Q: What surface of the target does this nanobody cover?

A: The target is the N-terminal domain-containing protein of an IS110-like transposase from Actinomycetes. The nanobody covers several strands, a neighbouring helix and the loop after it, a mix of charged side chains, hydrophobic patches and accessible backbone. All structures and outcomes here are computed rather than measured.

Q: Here is the target: MFYVGIDVHRKRSQVAVIDQDGQVLANRNVPNGVEPILKVIGGLPPGTPAASGAAYGTSWLVELLEDYGFAPHLVHPSRCKVIASARLKNDKAGAAILGQLLRADLLPEA

And the starting nanobody: QVQLVESGGGLVQVGGSLRLSCVVSGSFFSKAIVGWYRQAPGKRREMVADIIPDGDPNYAGSVKGRFTISRDNAKKTSYLQMNNVKPEDTGVYYCRLLYYGYYWGQGTQVTVSS

The two are predicted to dock like this:
């Protein structure tokens, strides 16, 4: 069982892949877009849950996730101090915390 | 069926260099994330480097600037070039593929001596 955390920024995204035990299997910074994100997550099983922020301009990501068989889970980062704090620390922490909260069933979904 | 075979391990002097190889039998190699991990005696297996499709590498802080991961999709092979090795680099080095699951090789021993 895998879990994905995606922290989308203006031009780039941070993408973390986490297993059911909480091991971070990959945590990569890529350009925004379908192909760059699929280079990180495209080899994961159908139905893999993926957490991302529900921010302005992220509808392309939800469409990508649904089109390629992922299960999108959206969160407003401002509703969770742990997410907001991790994003301020660095990009890898922001993507990882999204995936870890999703894995733990603690994600405050929008 | 998928097999990962690591090779190139052995004894190397502090400050020396060694090149590890991981040959993969499987048509999905070019689509997989390839990782190198190591395990020292009495320690947990730790990530050393990984590389996504199209060759963007990522490194653990302890090996940045000293190790280089690469991949050759035509040969279905990943390489780990280890330069300026240190005693703490001693351990069993494992190749991992991530594609619809993850697959491990049996490992290759690297021993750094003074």
């Amino acid at each position: 069982m895998f879990y994905v955390g995606i922290d989308v920024h203006r031009k780039r995204s941070q993408v973390a892949v986490i297993d059911q035990d909480g091991q971070v299997l990959a945590n990569r910074n890529v350009p925004n877009g379908v192909e760059p994100i699929l280079k990180v997550i495209g080899g994961l099983p159908p139905g893999t849950p993926a957490a991302s922020g529900a921010a302005y301009g992220t509808s392309w990501l939800v469409e990508l996730l649904e089109d390629y068989g992922f299960a999108p889970h959206l969160v407003h980062p401002s509703r969770c101090k742990v997410i907001a704090s991790a994003r301020l620390k660095n990009d890898k922490a922001g993507a990882a915390i999204l995936g870890q909260l999703l894995r733990a069933d603690l994600l405050p979904e929008a | 069926q998928v097999q990962l075979v690591e090779s190139g391990g052995g004894l190397v002097q502090v400050g020396g260099s060694l090149r590890l190889s991981c040959v993969v039998s499987g048509s999905f190699f070019s689509k997989a994330i390839v990782g190198w991990y190591r395990q020292a005696p009495g320690k947990r297996r730790e990530m050393v480097a990984d590389i996504i499709p199209d060759g963007d590498p990522n490194y653990a802080g302890s090996v940045k600037g000293r190790f280089t991961i690469s991949r050759d999709n035509a040969k279905k092979t990943s390489y780990l070039q280890m330069n300026n090795v240190k005693p703490e680099d001693t351990g069993v080095y494992y190749c991992r593929l991530l594609y619809y699951g993850y697959y491990w090789g049996q490992g290759t021993q690297v021993t750094v001596s003074s």

Numbering runs sequentially along each chain, not by an antibody scheme, and edits are always in the binder. What about D to E at position 54?

A: D54, in CDR2, packs against the target's K39 and forms a salt bridge with it. Predicted binding is greatly reduced, with no reliable pose. Glutamate keeps the charge, so its extra length may be the problem.

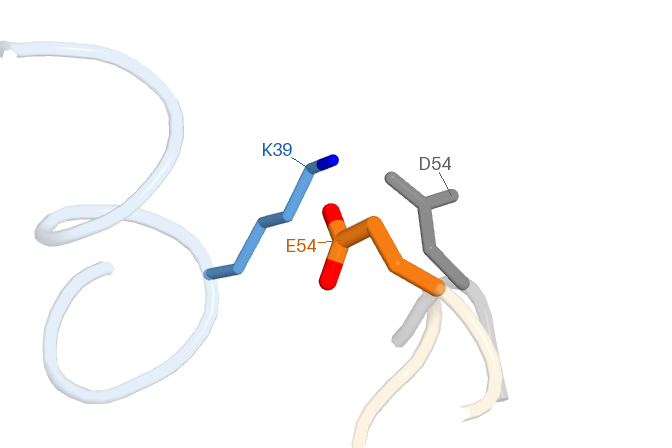
D to E at position 54 beside target K39, with the old side chain gray, the new one orange and target residues blue. Throughout, dashed lines are the polar contacts of just the one model drawn; the text goes by what most predictions agree on, which may be fewer bonds.

Q: P to L at position 57, with Y to H at position 100?

A: P57 makes a backbone hydrogen bond to the target's R28. Y100, in CDR3, bonds backbone to backbone with target G43 and packs on G43, L44 and P45. The pair is expected to reduce affinity sharply. No dependable pose emerges, and either edit could be responsible.

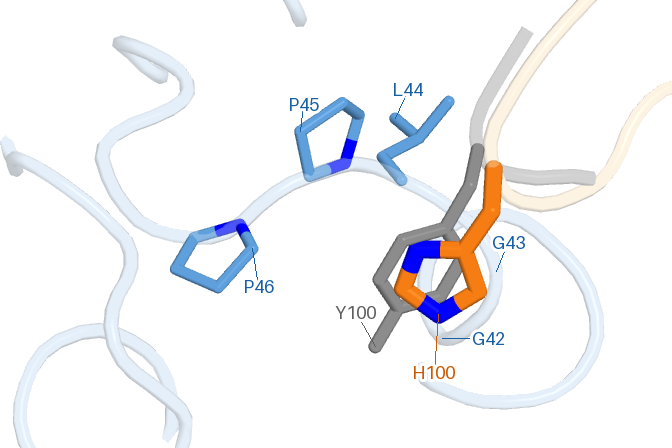
Y to H at position 100, near target G43, L44 and P45.

Q: I to K at position 33, again with Y to H at position 100?

A: I33, in CDR1, rests on the target's V40, while Y100 lies along the G43 loop. Predicted binding is much reduced and the pose uncertain. Lysine may suit the hydrophobic V40 poorly, but the histidine could also be to blame.

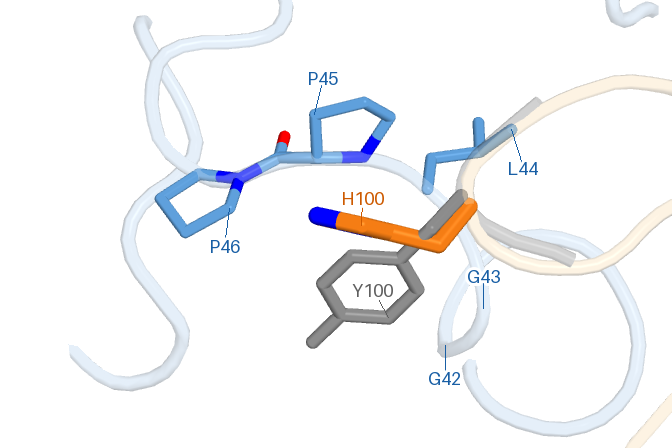
Y to H at position 100, along target residues G42 to P46.

Q: D to I at position 50?

A: D50, in CDR2, forms a salt bridge with target R28. This candidate is expected to reduce affinity greatly, and lacks a convincing pose. Isoleucine cannot pair with arginine's charge, which probably matters here.

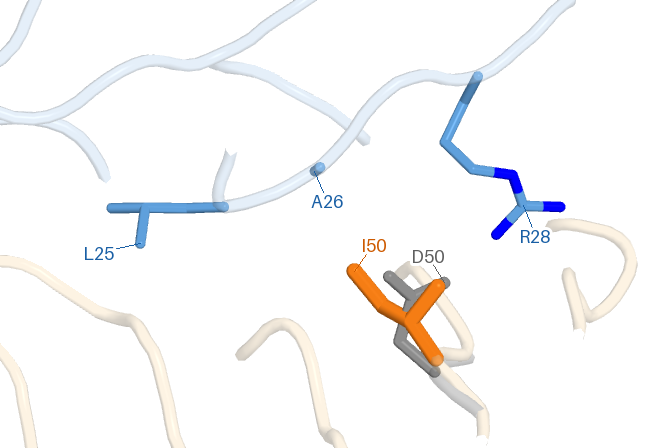
D to I at position 50, near target L25, A26 and R28.

Q: I to E at position 52, with N to Y at position 58?

A: Both CDR2 residues pack against target R28. Predicted binding is heavily reduced. Without a trustworthy pose, lost hydrophobic packing at 52 and crowding at 58 are both only possibilities.

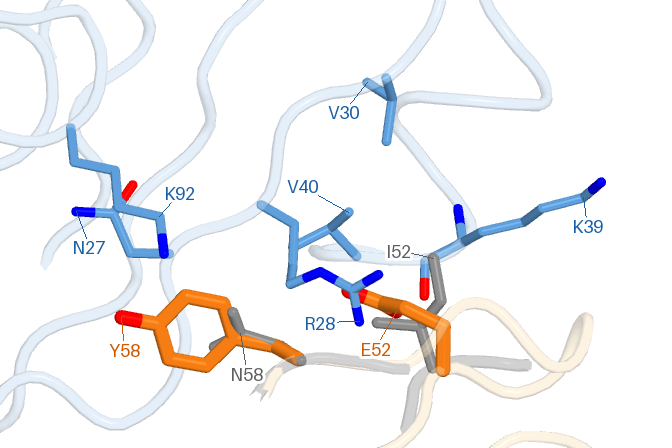
I to E at position 52 and N to Y at position 58, around target R28.

Q: I to W at position 52, with D to T at position 54?

A: I52 lies against target R28, and D54 pairs with target K39. A large reduction in affinity is expected, with no settled pose. The candidate adds bulk and removes a charge, and either could hurt.

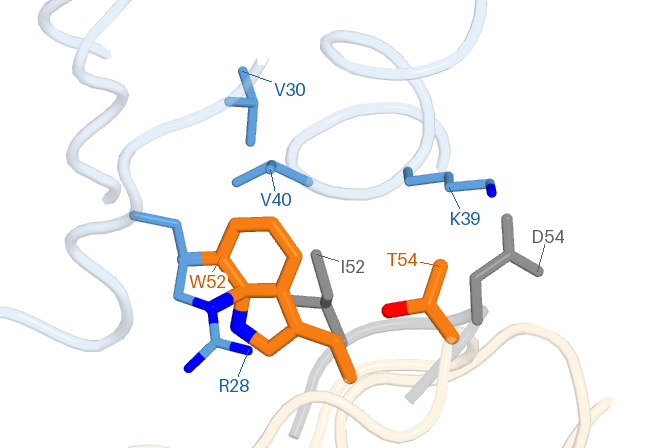
I to W at position 52 and D to T at position 54, near target R28 and K39.

Q: D to M at position 50, with R to S at position 96?

A: D50 pairs with target R28, and R96, in CDR3, hydrogen-bonds to the backbone of target L25. Predicted binding is strongly reduced, and the placement is unreliable. Methionine has no charge and serine little reach, so both interactions are probably lost.

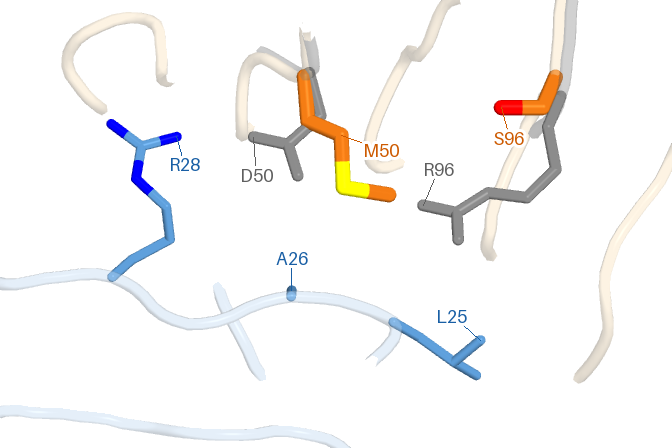
D to M at position 50 and R to S at position 96, near target L25 and R28.

Q: I to L at position 52?

A: The isoleucine packs on target R28. This edit is expected to enhance affinity greatly. Leucine keeps that contact and reaches target K39 and V40, while binder D56 gains a salt bridge with R28. Branching farther from the backbone seems to fit the space between strand and helix. This becomes the parent sequence.

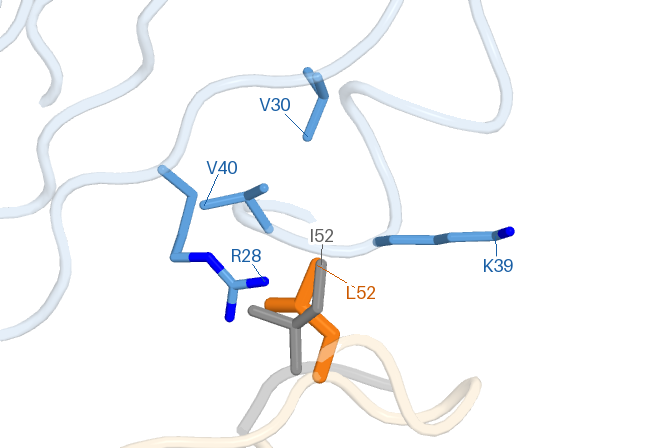
I to L at position 52, among target R28, K39 and V40.

Q: Y to W at position 102?

A: Y102, in CDR3, packs on target F2 and L25 and hydrogen-bonds to D19. Predicted binding is far reduced from the parent sequence's, with no credible pose. Tryptophan is larger and lacks the hydroxyl, so it may miss both the fit and the bond.

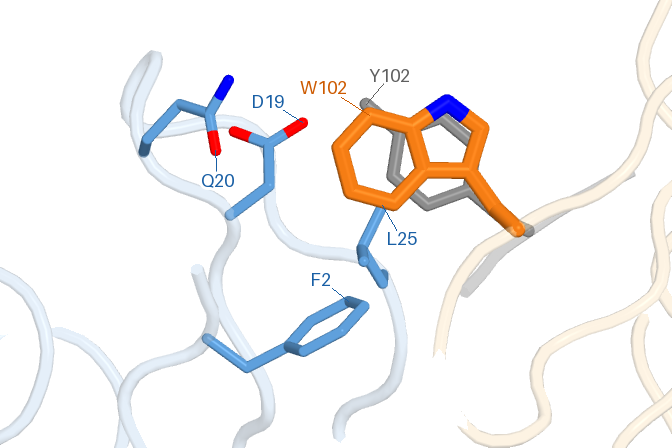
Y to W at position 102, near target F2, D19 and L25.

Q: N to D at position 58, with G to D at position 101?

A: N58 packs on target R28, and G101 only grazes target F2. Predicted binding is improved. D58 stays against R28 and adds a salt bridge to target K92, while D101 remains peripheral. The new charge pair is a plausible cause, though neither edit appears alone. Both join the parent sequence.

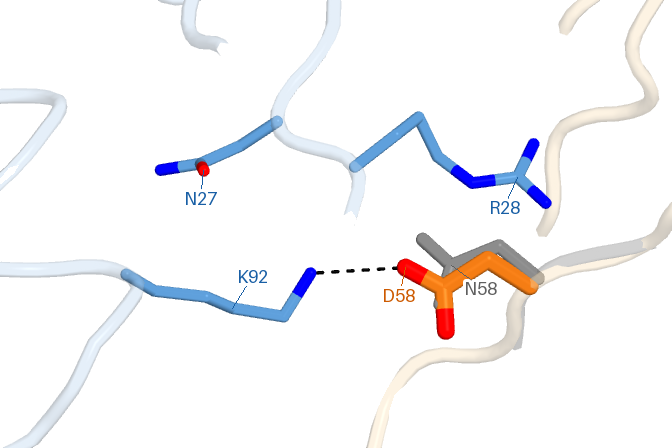
N to D at position 58, near target R28 and K92.

Q: D to E at position 50, with L to F at position 52?

A: D50 pairs with target R28, and L52 sits against R28 and V40. Together the edits are expected to reduce affinity severely, leaving the pose in doubt. Both side chains grow, which may crowd the arginine.

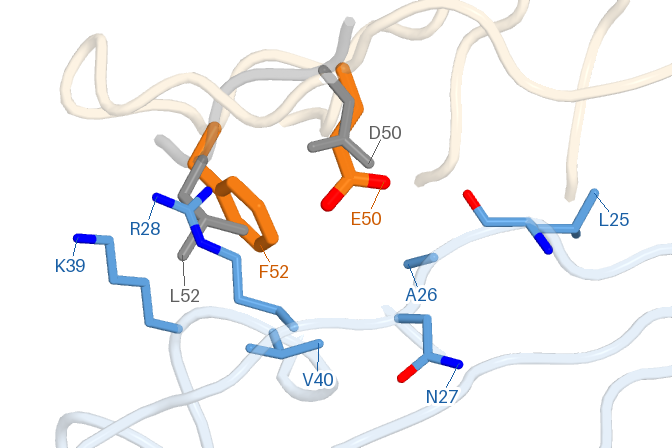
D to E at position 50 and L to F at position 52, around target R28 and V40.

Q: L to V at position 52?

A: Leucine spans target R28 and V40. With valine, predicted binding is reduced. It still touches R28 but loses V40, apparently being too short to bridge them.

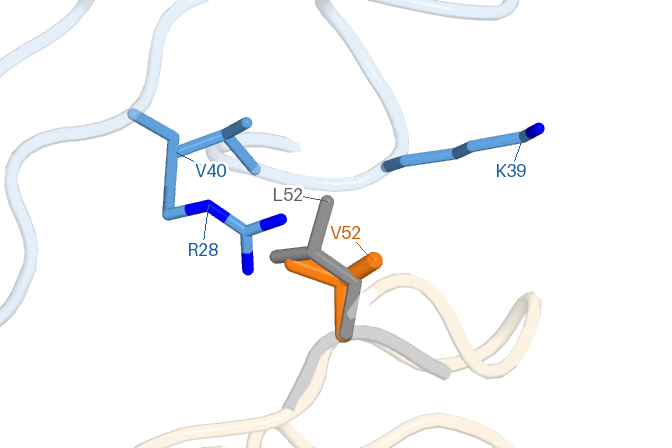
L to V at position 52, near target R28 and V40.

Q: L to Y at position 52, with D to E at position 56?

A: L52 touches target R28 and V40, and D56 holds R28 through a backbone hydrogen bond and a salt bridge. Predicted binding is greatly reduced. Y52 packs on target A26, R28 and V40 and bonds to N27's backbone, but E56 merely packs on R28. Binder D54 gains a salt bridge to R28, while D50, P57 and D58 lose their interactions with it. The new contacts apparently cannot make up for the disrupted network.

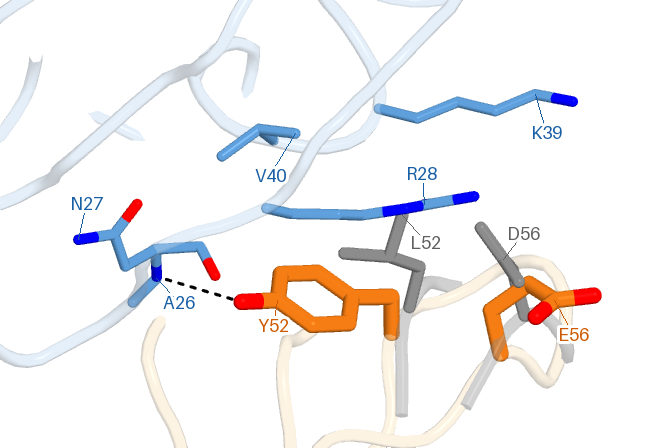
L to Y at position 52 and D to E at position 56, near target A26, N27 and R28.

Q: Y to W at position 99, with Y to R at position 100?

A: Y99 packs on target G43. Y100 bonds to G43's backbone and, in this parent sequence, packs on G43, P45 and P46. Predicted binding is essentially unchanged. W99 still covers G43, and R100 keeps the backbone bond, trading the prolines for packing and a hydrogen bond with target L44. This loop seems tolerant, but neither edit is kept.

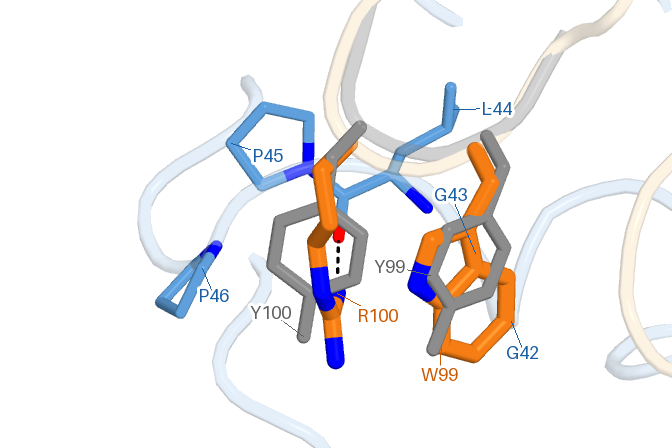
Y to W at position 99 and Y to R at position 100, along target G43 to P46.

Q: Y to R at position 100, with Y to P at position 102?

A: Y100 lies along the target's G43 loop, and Y102 touches target F2, D19 and L25. The combination is expected to reduce affinity. R100 again bonds to G43 and L44, but P102 touches only F2. Since arginine was tolerated in the previous candidate, the lost D19 and L25 contacts are the likelier cause.

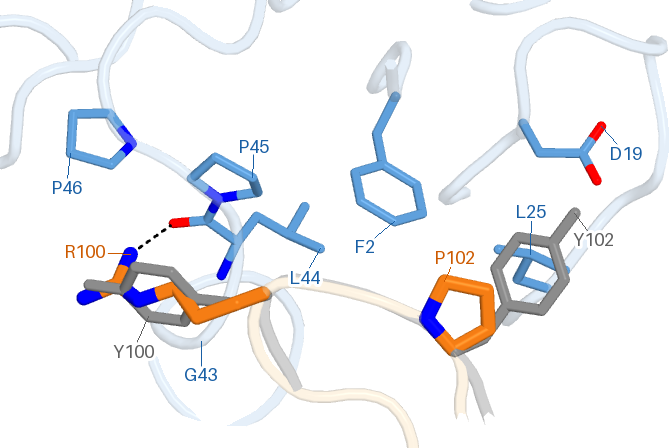
Y to R at position 100 and Y to P at position 102, near target F2, D19, L25 and L44.

Q: I to Q at position 33, with R to I at position 96?

A: I33 rests on target V40, and R96 packs on target L25 and bonds to its backbone. Predicted binding is sharply reduced, without a reliable pose. Glutamine is more polar and isoleucine's side chain cannot hydrogen-bond, so either could explain it.

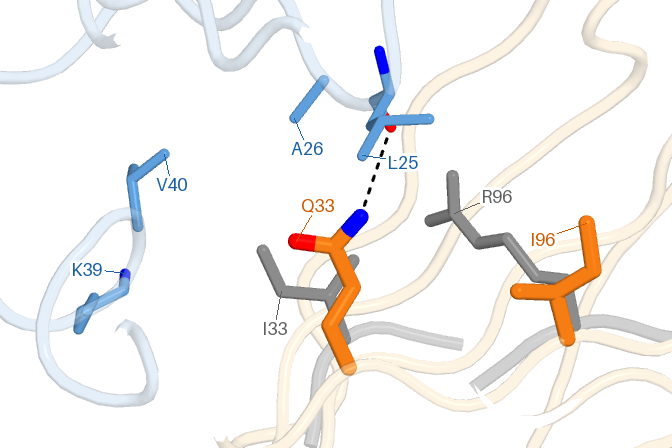
I to Q at position 33 and R to I at position 96, near target L25 and V40.

Q: F to D at position 28, with Y to L at position 100?

A: The binder's F28, in CDR1, has no lasting target contact, while Y100 bonds to target G43 and packs along its loop. Predicted binding is improved. Binder D28 makes no lasting contact either, and L100 keeps only the backbone bond, so the contacts do not explain the gain. Both edits enter the parent sequence.

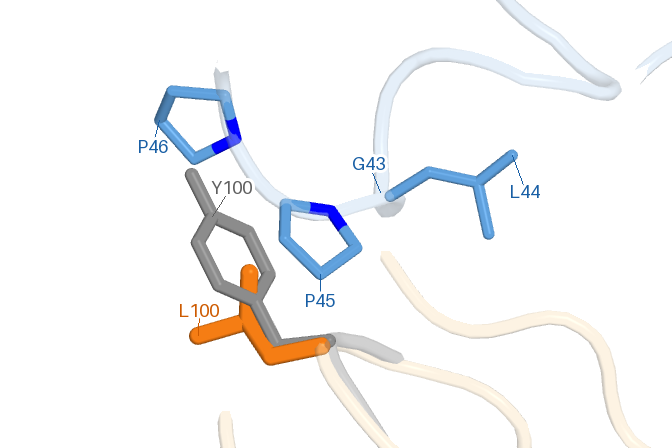
Y to L at position 100, near target G43 to P46.

Q: K to R at position 31, with Y to F at position 99?

A: K31, in CDR1, brushes target G43, and Y99 packs on it. Affinity is expected to stay about the same. R31 adds a hydrogen bond to target G42's backbone, and F99 preserves the packing, suggesting the hydroxyl is dispensable. The parent sequence stands.

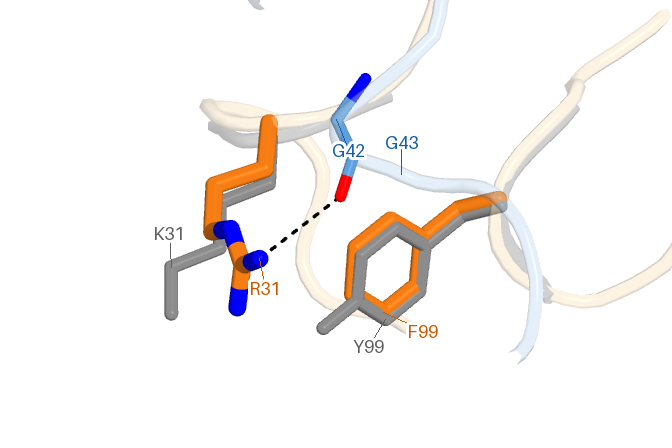
K to R at position 31 and Y to F at position 99, near target G42 and G43.

Q: D to W at position 50?

A: D50 still forms its salt bridge with target R28. This edit is expected to reduce affinity greatly, and no firm pose results. As with isoleucine, the missing charge is a likely reason, perhaps compounded by bulk.

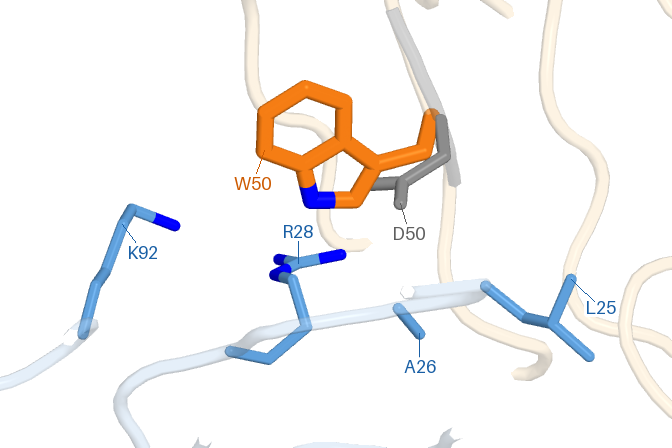
D to W at position 50, near target A26 and R28.

Q: Which design is best overall?

A: The one carrying D28, L52, D58, L100 and D101: QVQLVESGGGLVQVGGSLRLSCVVSGSDFSKAIVGWYRQAPGKRREMVADILPDGDPDYAGSVKGRFTISRDNAKKTSYLQMNNVKPEDTGVYYCRLLYLDYYWGQGTQVTVSS

Its predicted binding is greatly improved over the start, and its modelled interface is confident.

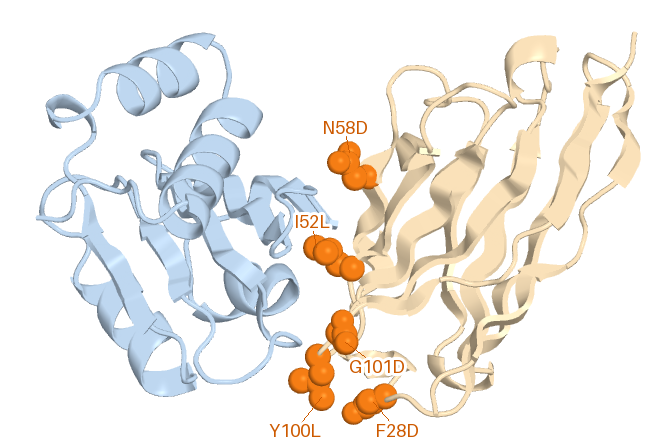
The final complex, with the target pale blue, the binder pale orange and side chains that differ from the start as orange spheres.

Q: What does this target want from a binder?

A: The predictions favor short acidic side chains in CDR2: D50 and D56 for target R28, D54 for K39, and probably D58 for K92. Leucine is favored at 52, bridging target R28 and V40, with hydrophobic I33 also on V40. In CDR3, R96, L98 and Y102 cover the target's F2, D19 and L25 patch. Position 99 accepts other aromatics, and at 100 the backbone bond to target G43 seems more important than the ring.

The predictions disfavor removing the charge at 50, lengthening D54, shortening L52 and replacing Y102. Aromatics at 52 and histidine at 100 also look risky, though they appear only alongside other edits.